An aspartate in an acidic, cysteine-rich loop sits at the heart of this site on Immunity protein 26 from Paenibacillus, where it meets arginine and tyrosine side chains of a 78-residue minibinder. Every structure here is predicted, and every binding outcome is inferred from those structures rather than measured.

Target sequence: MNVFSIDMQTSKYVNVGHPVITIDGIPFDLYLHNLYPDNLYLGLIPTIIDWIGLKEEAEFVLRRFISEEEIVILPILMCPDDCDLTCTLIVAEVLKSDDQVIWRRIGVDSSNLGIPYNYELVGKEVTWLDLVPEMKFSNDKYIENLKTIYKPIE

Starting binder: SILAKIAEARALARRGELPFPYGGVYAVMDEEELRAYRAEVARRLGEGNERAFRQEARRAYLQDPERYFDFLEENFRR

Here is the predicted structure of the unmutated complex.
């Protein structure tokens, strides 16, 4: 069972305190950077609903988080300079089971969203990061921690 | 104009006054302006090319914020 936590951090990329997804004690952007050092993953931030600039994009991300579907492609990291879904967007393939949540695969969304943008296409084409193993979290810690990122839109 | 927004964001960044969460030109746009900017980027680059443009902008920014603003300015001046 992997340990899921949220830490508040600053960095040279974002000098305001923000939540950081931390898995087994390692910030997830740093984890991805260590596995793929040339891919510009260091400094990516969670898809913080309150920071996404377009309401329709924030609503889409929230819909994926609250989805009742068995398997969902969930946006988890984005570029801090843009805070949108059309720069680098890291996604997780999320499987929910009785007492645990499984991130089966982690990847970079490469879907063509069309013009005008159809956000439901996010996850249709994903470059899966094969070096990232499947990760399993307890339901309680996962949900509790992720509420700081995926806050409901009022 | 987009060039005016780039100049405004650059000036704020030089003074350390760029409002977060955005580290770049989005910081000086409201939602309607942002939507218009996103549409113009997509129109200029064509379907499927905006991610490469954004990656290049991010690469420039990681070297030096001034390079990010220069990159944007060159693309919208043409």
């Amino acid at each position: 069972m992997n340990v899921f936590s949220i830490d508040m951090q600053t960095s040279k990329y974002v000098n305001v305190g923000h939540p950081v997804i931390t898995i087994d004690g390692i910030p997830f952007d740093l984890y991805l950077h260590n596995l793929y050092p040339d891919n510009l993953y260091l400094g990516l931030i969670p898809t913080i609903i309150d920071w996404i600039g377009l309401k329709e994009e924030a609503e889409f991300v929230l819909r994926r988080f609250i989805s009742e579907e068995e398997i969902v492609i969930l946006p988890i990291l984005m570029c801090p300079d843009d805070c949108d879904l059309t720069c680098t967007l890291i996604v997780a393939e999320v499987l929910k089971s009785d007492d645990q949540v499984i991130w089966r695969r982690i990847g970079v969304d490469s879907s063509n969203l069309g013009i005008p943008y159809n956000y439901e296409l996010v996850g249709k084409e994903v470059t899966w990061l094969d070096l990232v193993p499947e990760m399993k979290f307890s339901n309680d810690k996962y949900i509790e921690n992720l509420k700081t990122i995926y806050k409901p839109i009022e | 104009s987009i060039l005016a927004k780039i100049a405004e964001a650059r000036a704020l960044a030089r003074r350390g006054e760029l409002p977060f969460p955005y580290g770049g030109v989005y910081a000086v746009m409201d939602e309607e302006e942002l939507r218009a900017y996103r549409a113009e980027v997509a129109r200029r680059l064509g379907e499927g090319n905006e991610r490469a443009f954004r990656q290049e902008a991010r690469r420039a920014y990681l070297q030096d914020p001034e390079r990010y603003f220069d990159f944007l300015e060159e693309n919208f001046r043409r």

Each design makes substitutions in the incumbent, the best binder so far, and is compared with it. The starting binder is the first incumbent.

## Design 1: position 48

Q: The binder's loop residue Gly48 only grazes target Asn112. Does glycine 48 to glutamine compromise predicted binding relative to the incumbent?

A: No, it matches the incumbent, which stays. Gln48 also just grazes Asn112, while binder Arg51 gains a hydrogen bond to the backbone of target Ser111. The position probably lies too near the rim to matter much.

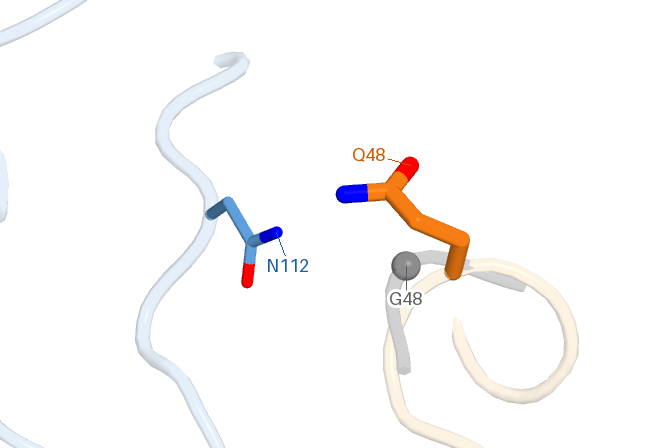
Glycine 48 to glutamine beside target Asn112, with the old residue in gray, the new in orange and the target's in blue. Only one of the repeated predictions is pictured each time, with dashes for its possible hydrogen bonds; the text follows the consensus of the predictions, so the two can differ.

## Design 2: positions 34 and 51

Q: Binder Leu34, in helix 2, rests on target Gly53 and Leu54. Binder Arg51, in helix 3, touches target Thr86, hydrogen-bonds to the Cys87 backbone and forms a salt bridge with Asp109. Do leucine 34 to aspartate and arginine 51 to proline cost any predicted binding?

A: Yes, a great deal. The binder can no longer be placed reliably on the target. Plausibly aspartate is repelled by the acidic surface, while proline removes a salt bridge and disturbs the helix, but their effects cannot be separated.

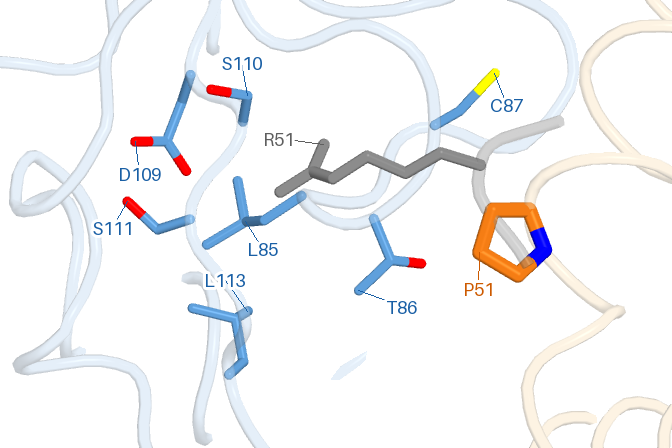
Arginine 51 to proline, with target Thr86, Cys87 and Asp109.

## Design 3: positions 22 and 29

Q: The binder's loop residue Tyr22 hydrogen-bonds to the backbone of target Trp51 and Gly53 and lies against Asp82 and Cys83. Binder Met29, also in a loop, has no lasting contact. Are tyrosine 22 to glutamine and methionine 29 to leucine predicted to strengthen or weaken binding?

A: Neither; predicted binding stays about the same. Gln22 merely brushes target Pro80 and Asp81, and Leu29 remains unengaged. The tyrosine's contacts appear dispensable.

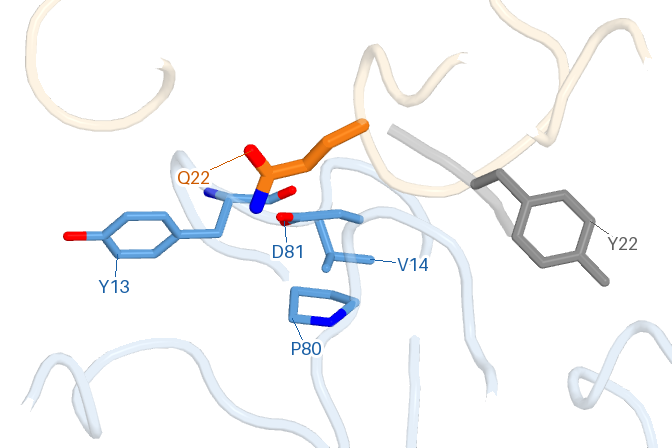
Tyrosine 22 to glutamine near target Pro80 and Asp81, with the old binder laid onto the new pose.

## Design 4: position 22

Q: Binder Tyr22 reaches the backbone of target Trp51 and Gly53. Is there any predicted binding penalty from tyrosine 22 to phenylalanine, which removes its hydroxyl?

A: None, and no bonus either. Phe22 loses those hydrogen bonds and only skims target Pro80 and Asp81, again suggesting that other residues hold the interface together.

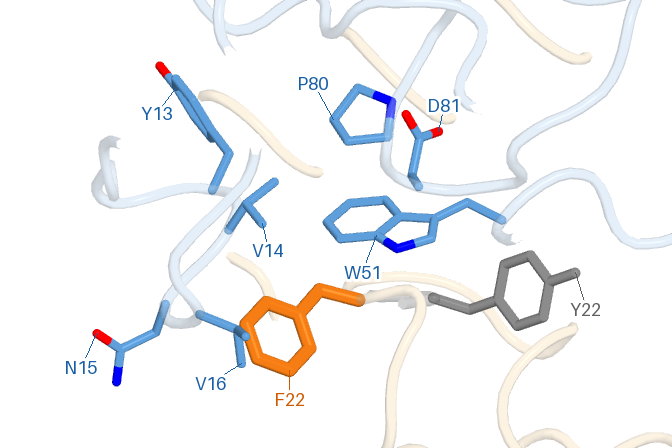
Tyrosine 22 to phenylalanine, with target Trp51, Pro80 and Asp81.

## Design 5: position 31

Q: Binder Glu31, in helix 2, leans on target Leu54 and hydrogen-bonds to the Lys55 backbone, close to the like charge of Glu56. Good or bad for predicted binding: glutamate 31 to histidine?

A: Bad. His31 bonds to the backbone of target Gly53 instead, and binder Leu34 and Arg35 lose their packing against target Gly53 and Leu54, respectively. The looser fit of helix 2 seems to outweigh any relief from charge repulsion.

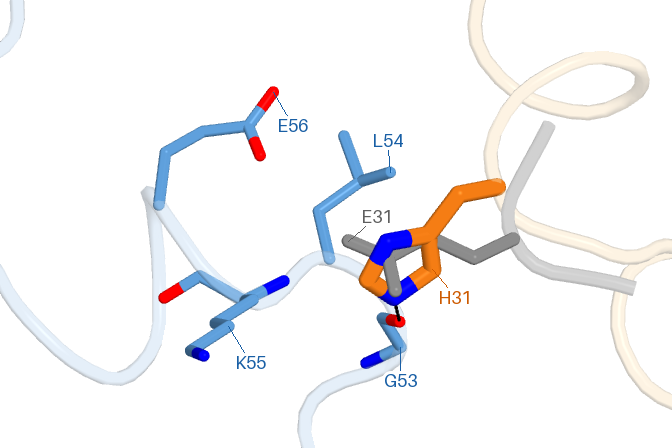
Glutamate 31 to histidine, with target Gly53, Leu54, Lys55 and Glu56.

## Design 6: positions 38 and 58

Q: Binder Arg38, in helix 2, forms salt bridges with target Glu57 and Asp84 and hydrogen-bonds to Thr86. Binder Arg58, in helix 3, pairs with target Asp81 and bonds to the backbone of Leu40 and Leu42. Do arginine 38 to isoleucine and arginine 58 to methionine compromise modelled binding?

A: Yes, they compromise it. Ile38 touches target Tyr117, and Met58 settles against target Cys79, Pro80 and Cys87. The new nonpolar contacts apparently cannot repay the lost salt bridges, though neither substitution can be blamed alone.

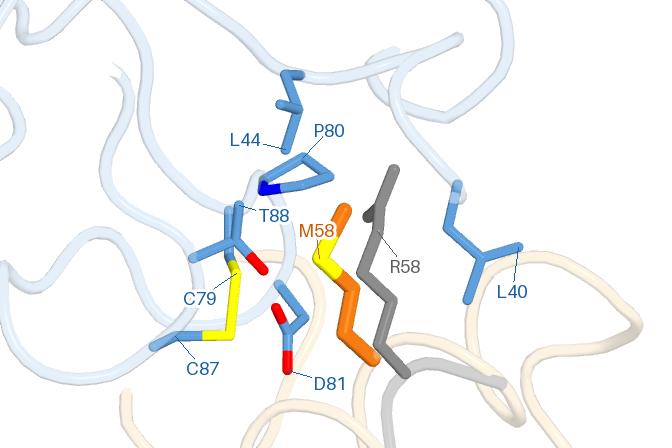
Arginine 58 to methionine, with target Cys79, Pro80, Asp81 and Cys87.

## Design 7: positions 22 and 58

Q: Binder Tyr22 lies against target Asp82 and Cys83, and binder Arg58 pairs with neighbouring Asp81. Do tyrosine 22 to glutamine and arginine 58 to tryptophan cost anything in predicted binding?

A: No cost; predicted binding holds. Gln22 makes only glancing contact. Trp58 keeps a hydrogen bond to the backbone of target Leu40 and covers Gly43, Leu44, Cys79, Pro80 and Asp81. Broad ring packing may compensate for the missing charge.

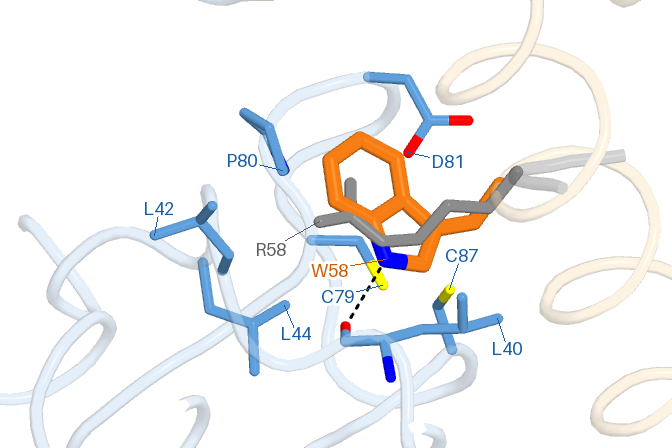
Arginine 58 to tryptophan, with target Leu40, Leu44, Cys79 and Pro80.

## Design 8: position 55

Q: Binder Gln55, in helix 3, hydrogen-bonds to target Thr88. Is glutamine 55 to arginine predicted to strengthen or weaken binding?

A: Neither; the prediction is about the same. Arg55 gives up that bond and lightly brushes target Asp38, Asn39 and Leu40. The bond to Thr88 probably contributes little.

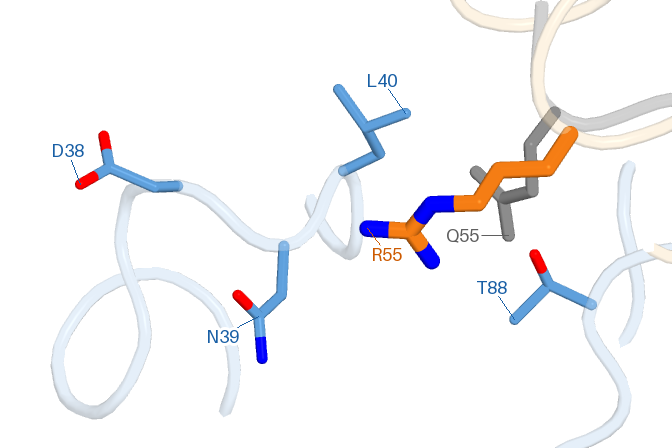
Glutamine 55 to arginine, with target Asp38, Asn39, Leu40 and Thr88.

## Design 9: positions 26 and 54

Q: The binder's loop residue Tyr26 rests on target Asp82 and Asp84, hydrogen-bonding to the latter. Binder Arg54, in helix 3, forms salt bridges with both. Is any binding penalty expected from tyrosine 26 to phenylalanine and arginine 54 to leucine?

A: Yes, a penalty. Phe26 still lies against the aspartates and Leu54 touches target Thr86 and Cys87, but the hydroxyl's bond and the salt bridges are gone. Together the substitutions likely leave these carboxylates short of polar partners.

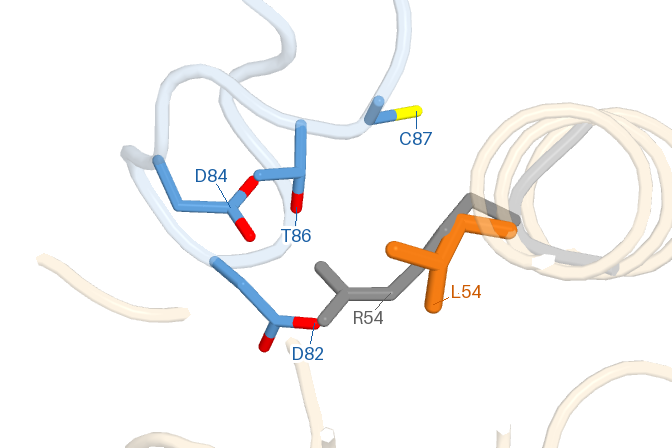
Arginine 54 to leucine, with target Asp82, Asp84, Thr86 and Cys87.

## Design 10: position 42

Q: Binder Ala42, in helix 2, touches target Ile115. Good or bad for computed binding: alanine 42 to tryptophan?

A: Neither good nor bad. Trp42 keeps that contact and adds packing and a hydrogen bond with target Tyr117, while binder Glu47 leaves target Gly114. Extra bulk against this target loop seems to earn little.

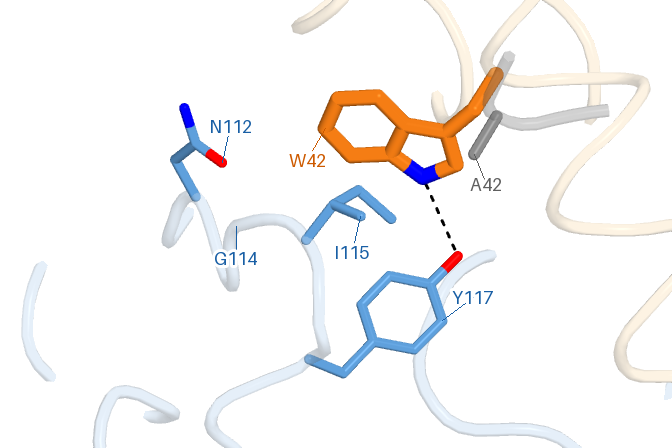
Alanine 42 to tryptophan, with target Gly114, Ile115 and Tyr117.

## Design 11: positions 51 and 55

Q: Binder Arg51 engages target Thr86, Cys87 and Asp109, and binder Gln55 bonds to target Thr88. Do arginine 51 to valine and glutamine 55 to lysine compromise predicted binding?

A: Yes, they do. Val51 has no stable contact, Lys55 grazes target Leu40, and binder Arg58 loses its salt bridge to target Asp81. Since position 55 tolerates arginine, losing Arg51 is the likelier cause, though it is not isolated.

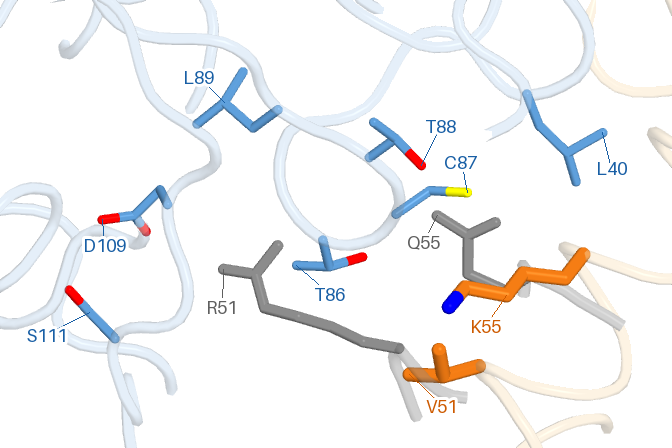
Arginine 51 to valine and glutamine 55 to lysine, with target Leu40, Thr86, Thr88 and Asp109.

## Design 12: positions 34 and 58

Q: Binder Leu34 rests on target Gly53 and Leu54, while binder Arg58 reaches target Leu40, Leu42 and Asp81. Do leucine 34 to isoleucine and arginine 58 to tyrosine cost any predicted binding?

A: No, the design gains predicted binding, and both substitutions carry forward in the new incumbent. Ile34 keeps contact with target Leu54, and Tyr58 nestles against target Leu44, Cys79, Pro80 and Cys87. A ring plausibly suits this largely nonpolar patch, although Ile34 may share the credit.

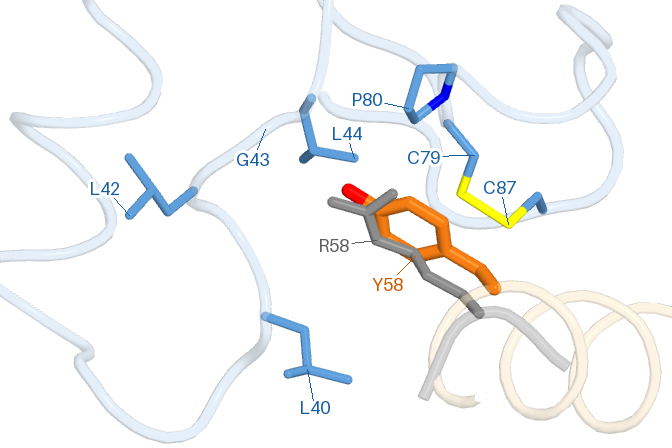
Arginine 58 to tyrosine, with target Leu44, Cys79, Pro80 and Cys87.

## Design 13: position 35

Q: Binder Arg35, in helix 2, lies along target Leu54 and forms a salt bridge with Glu56. Is arginine 35 to asparagine predicted to strengthen or weaken binding?

A: Neither; predicted binding stays level, and the incumbent keeps Arg35. Asn35 has no persistent contact with the target, so this salt bridge appears optional, perhaps because water readily replaces it.

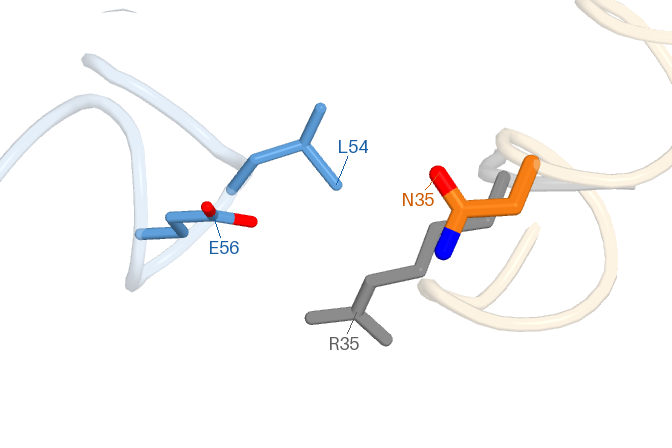
Arginine 35 to asparagine, with target Leu54 and Glu56.

## Design 14: positions 21 and 38

Q: The binder's loop residue Pro21 sits on target Trp51. Binder Arg38 bridges target Glu57 and Asp84, and now touches Tyr117 and hydrogen-bonds to Tyr119. Any predicted binding penalty from proline 21 to tyrosine and arginine 38 to threonine?

A: Yes, a large one. Tyr21 still meets Trp51, but Thr38 retains only Tyr117. The lost salt bridges are a likely cause, echoing design 6, though removing proline may also loosen the binder's loop.

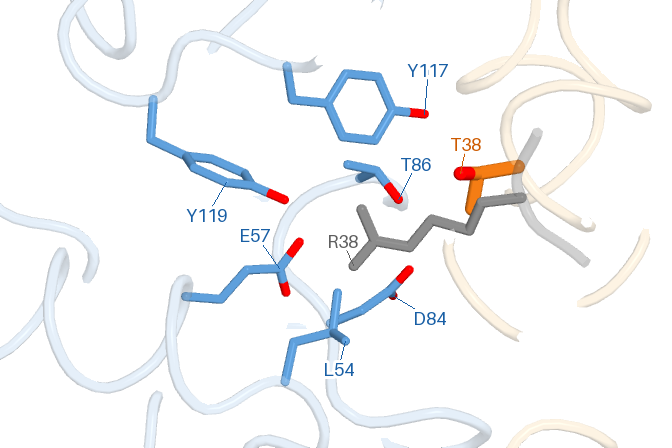
Arginine 38 to threonine, with target Glu57, Asp84, Tyr117 and Tyr119.

## Design 15: position 24

Q: The binder's loop residue Gly24 hydrogen-bonds to target Asp81, backbone to backbone. Good or bad for predicted binding: glycine 24 to asparagine?

A: Bad. Asn24 still bonds to that backbone and also presses against target Asp81 and Asp82, so the contacts do not explain the loss. The loop may prefer a shape that glycine adopts more easily.

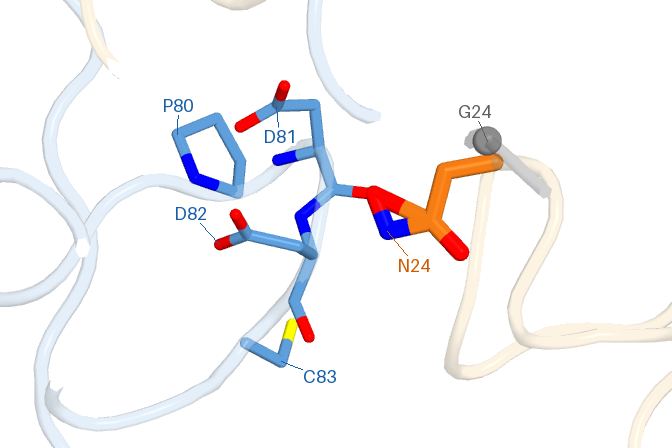
Glycine 24 to asparagine, with target Pro80, Asp81, Asp82 and Cys83.

## Design 16: position 62

Q: Binder Leu62, in helix 3, contacts target Tyr13 and Leu40. Does leucine 62 to valine compromise predicted binding relative to the incumbent?

A: No, it is an improvement, and this design becomes the incumbent. Val62 touches the same residues. Elsewhere contacts shift: binder Ala42 regains target Ile115, and binder Arg51 bonds to the backbone of target Leu85 instead of Cys87. The smaller side chain may let the helix settle better, but the contacts give no clear explanation.

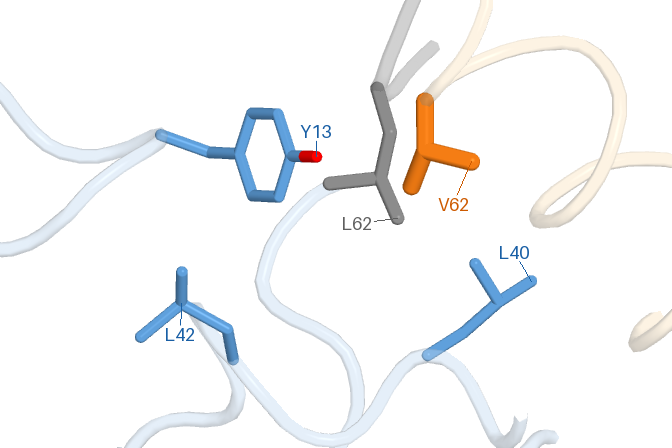
Leucine 62 to valine, with target Tyr13, Leu40 and Leu42.

## Design 17: positions 38 and 54

Q: Binder Arg38 pairs with target Glu57 and Asp84, and binder Arg54 now with target Asp81 and Asp84. Do arginine 38 to lysine and arginine 54 to lysine cost any modelled binding?

A: No cost; modelled binding holds, and the incumbent stays. Lys38 keeps the same acidic partners, while Lys54 pairs with target Asp82 and Asp84. A positive charge on a long side chain seems sufficient at both positions.

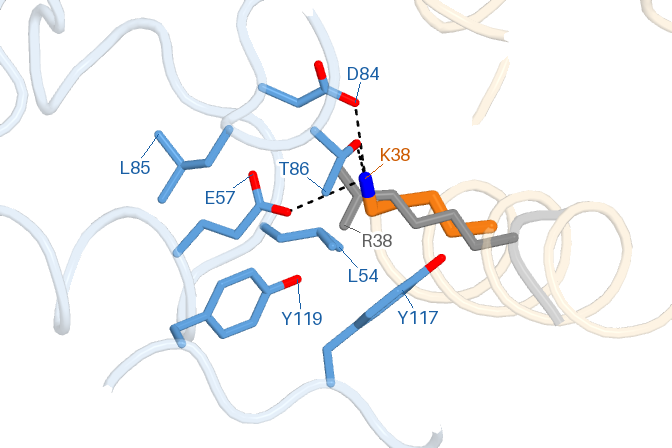
Arginine 38 to lysine, with target Glu57, Asp84 and Thr86.

## Design 18: positions 38 and 51

Q: Binder Arg38 bridges target Glu57 and Asp84. Binder Arg51 pairs with target Asp109 and bonds to the backbone of Leu85, Asp109 and Ser111. Are arginine 38 to lysine and arginine 51 to tyrosine predicted to strengthen or weaken binding?

A: They are predicted to weaken it. Lys38 preserves its salt bridges, whereas Tyr51 trades the polar network for packing against target Thr86, Cys87 and Leu113. Because design 17 tolerates Lys38, the change at position 51 is the probable cause.

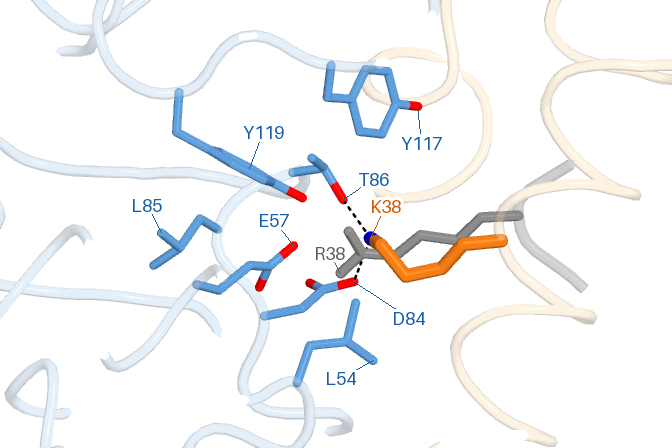
Arginine 38 to lysine, with target Leu54, Glu57, Asp84 and Thr86.

## What this target wants

Design 16 is the best overall, with predicted binding far better than that of the start. It carries leucine 34 to isoleucine, arginine 58 to tyrosine and leucine 62 to valine.

Final binder: SILAKIAEARALARRGELPFPYGGVYAVMDEEEIRAYRAEVARRLGEGNERAFRQEAYRAYVQDPERYFDFLEENFRR

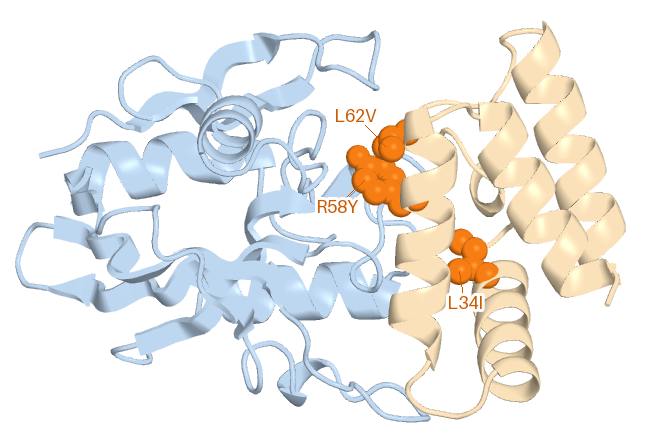
The final complex, with the target in pale blue, the binder in pale orange and the side chains that differ from the start as orange spheres.

The predictions favor long, positive side chains at binder positions 38 and 54, facing target Asp84 and its acidic neighbours; either arginine or lysine serves. At position 51 they favor arginine, which reaches both target Asp109 and nearby backbone. These preferences all rest on paired substitutions.

Around that charged core, they favor tyrosine at binder position 58, over target Leu44, Cys79, Pro80 and Cys87, together with isoleucine at 34 against target Leu54. They also favor a compact valine at binder position 62, glycine at 24 and glutamate at 31. Binder positions 22, 35, 42, 48 and 55 each accept a substitution with little predicted effect.

The changes to avoid are uncharged side chains at binder positions 38, 51 and 54, and especially the pairings of aspartate 34 with proline 51 and of tyrosine 21 with threonine 38. Overall, the predictions favor keeping the target's central acids paired with positive charges while fitting nonpolar side chains to the patches beside them.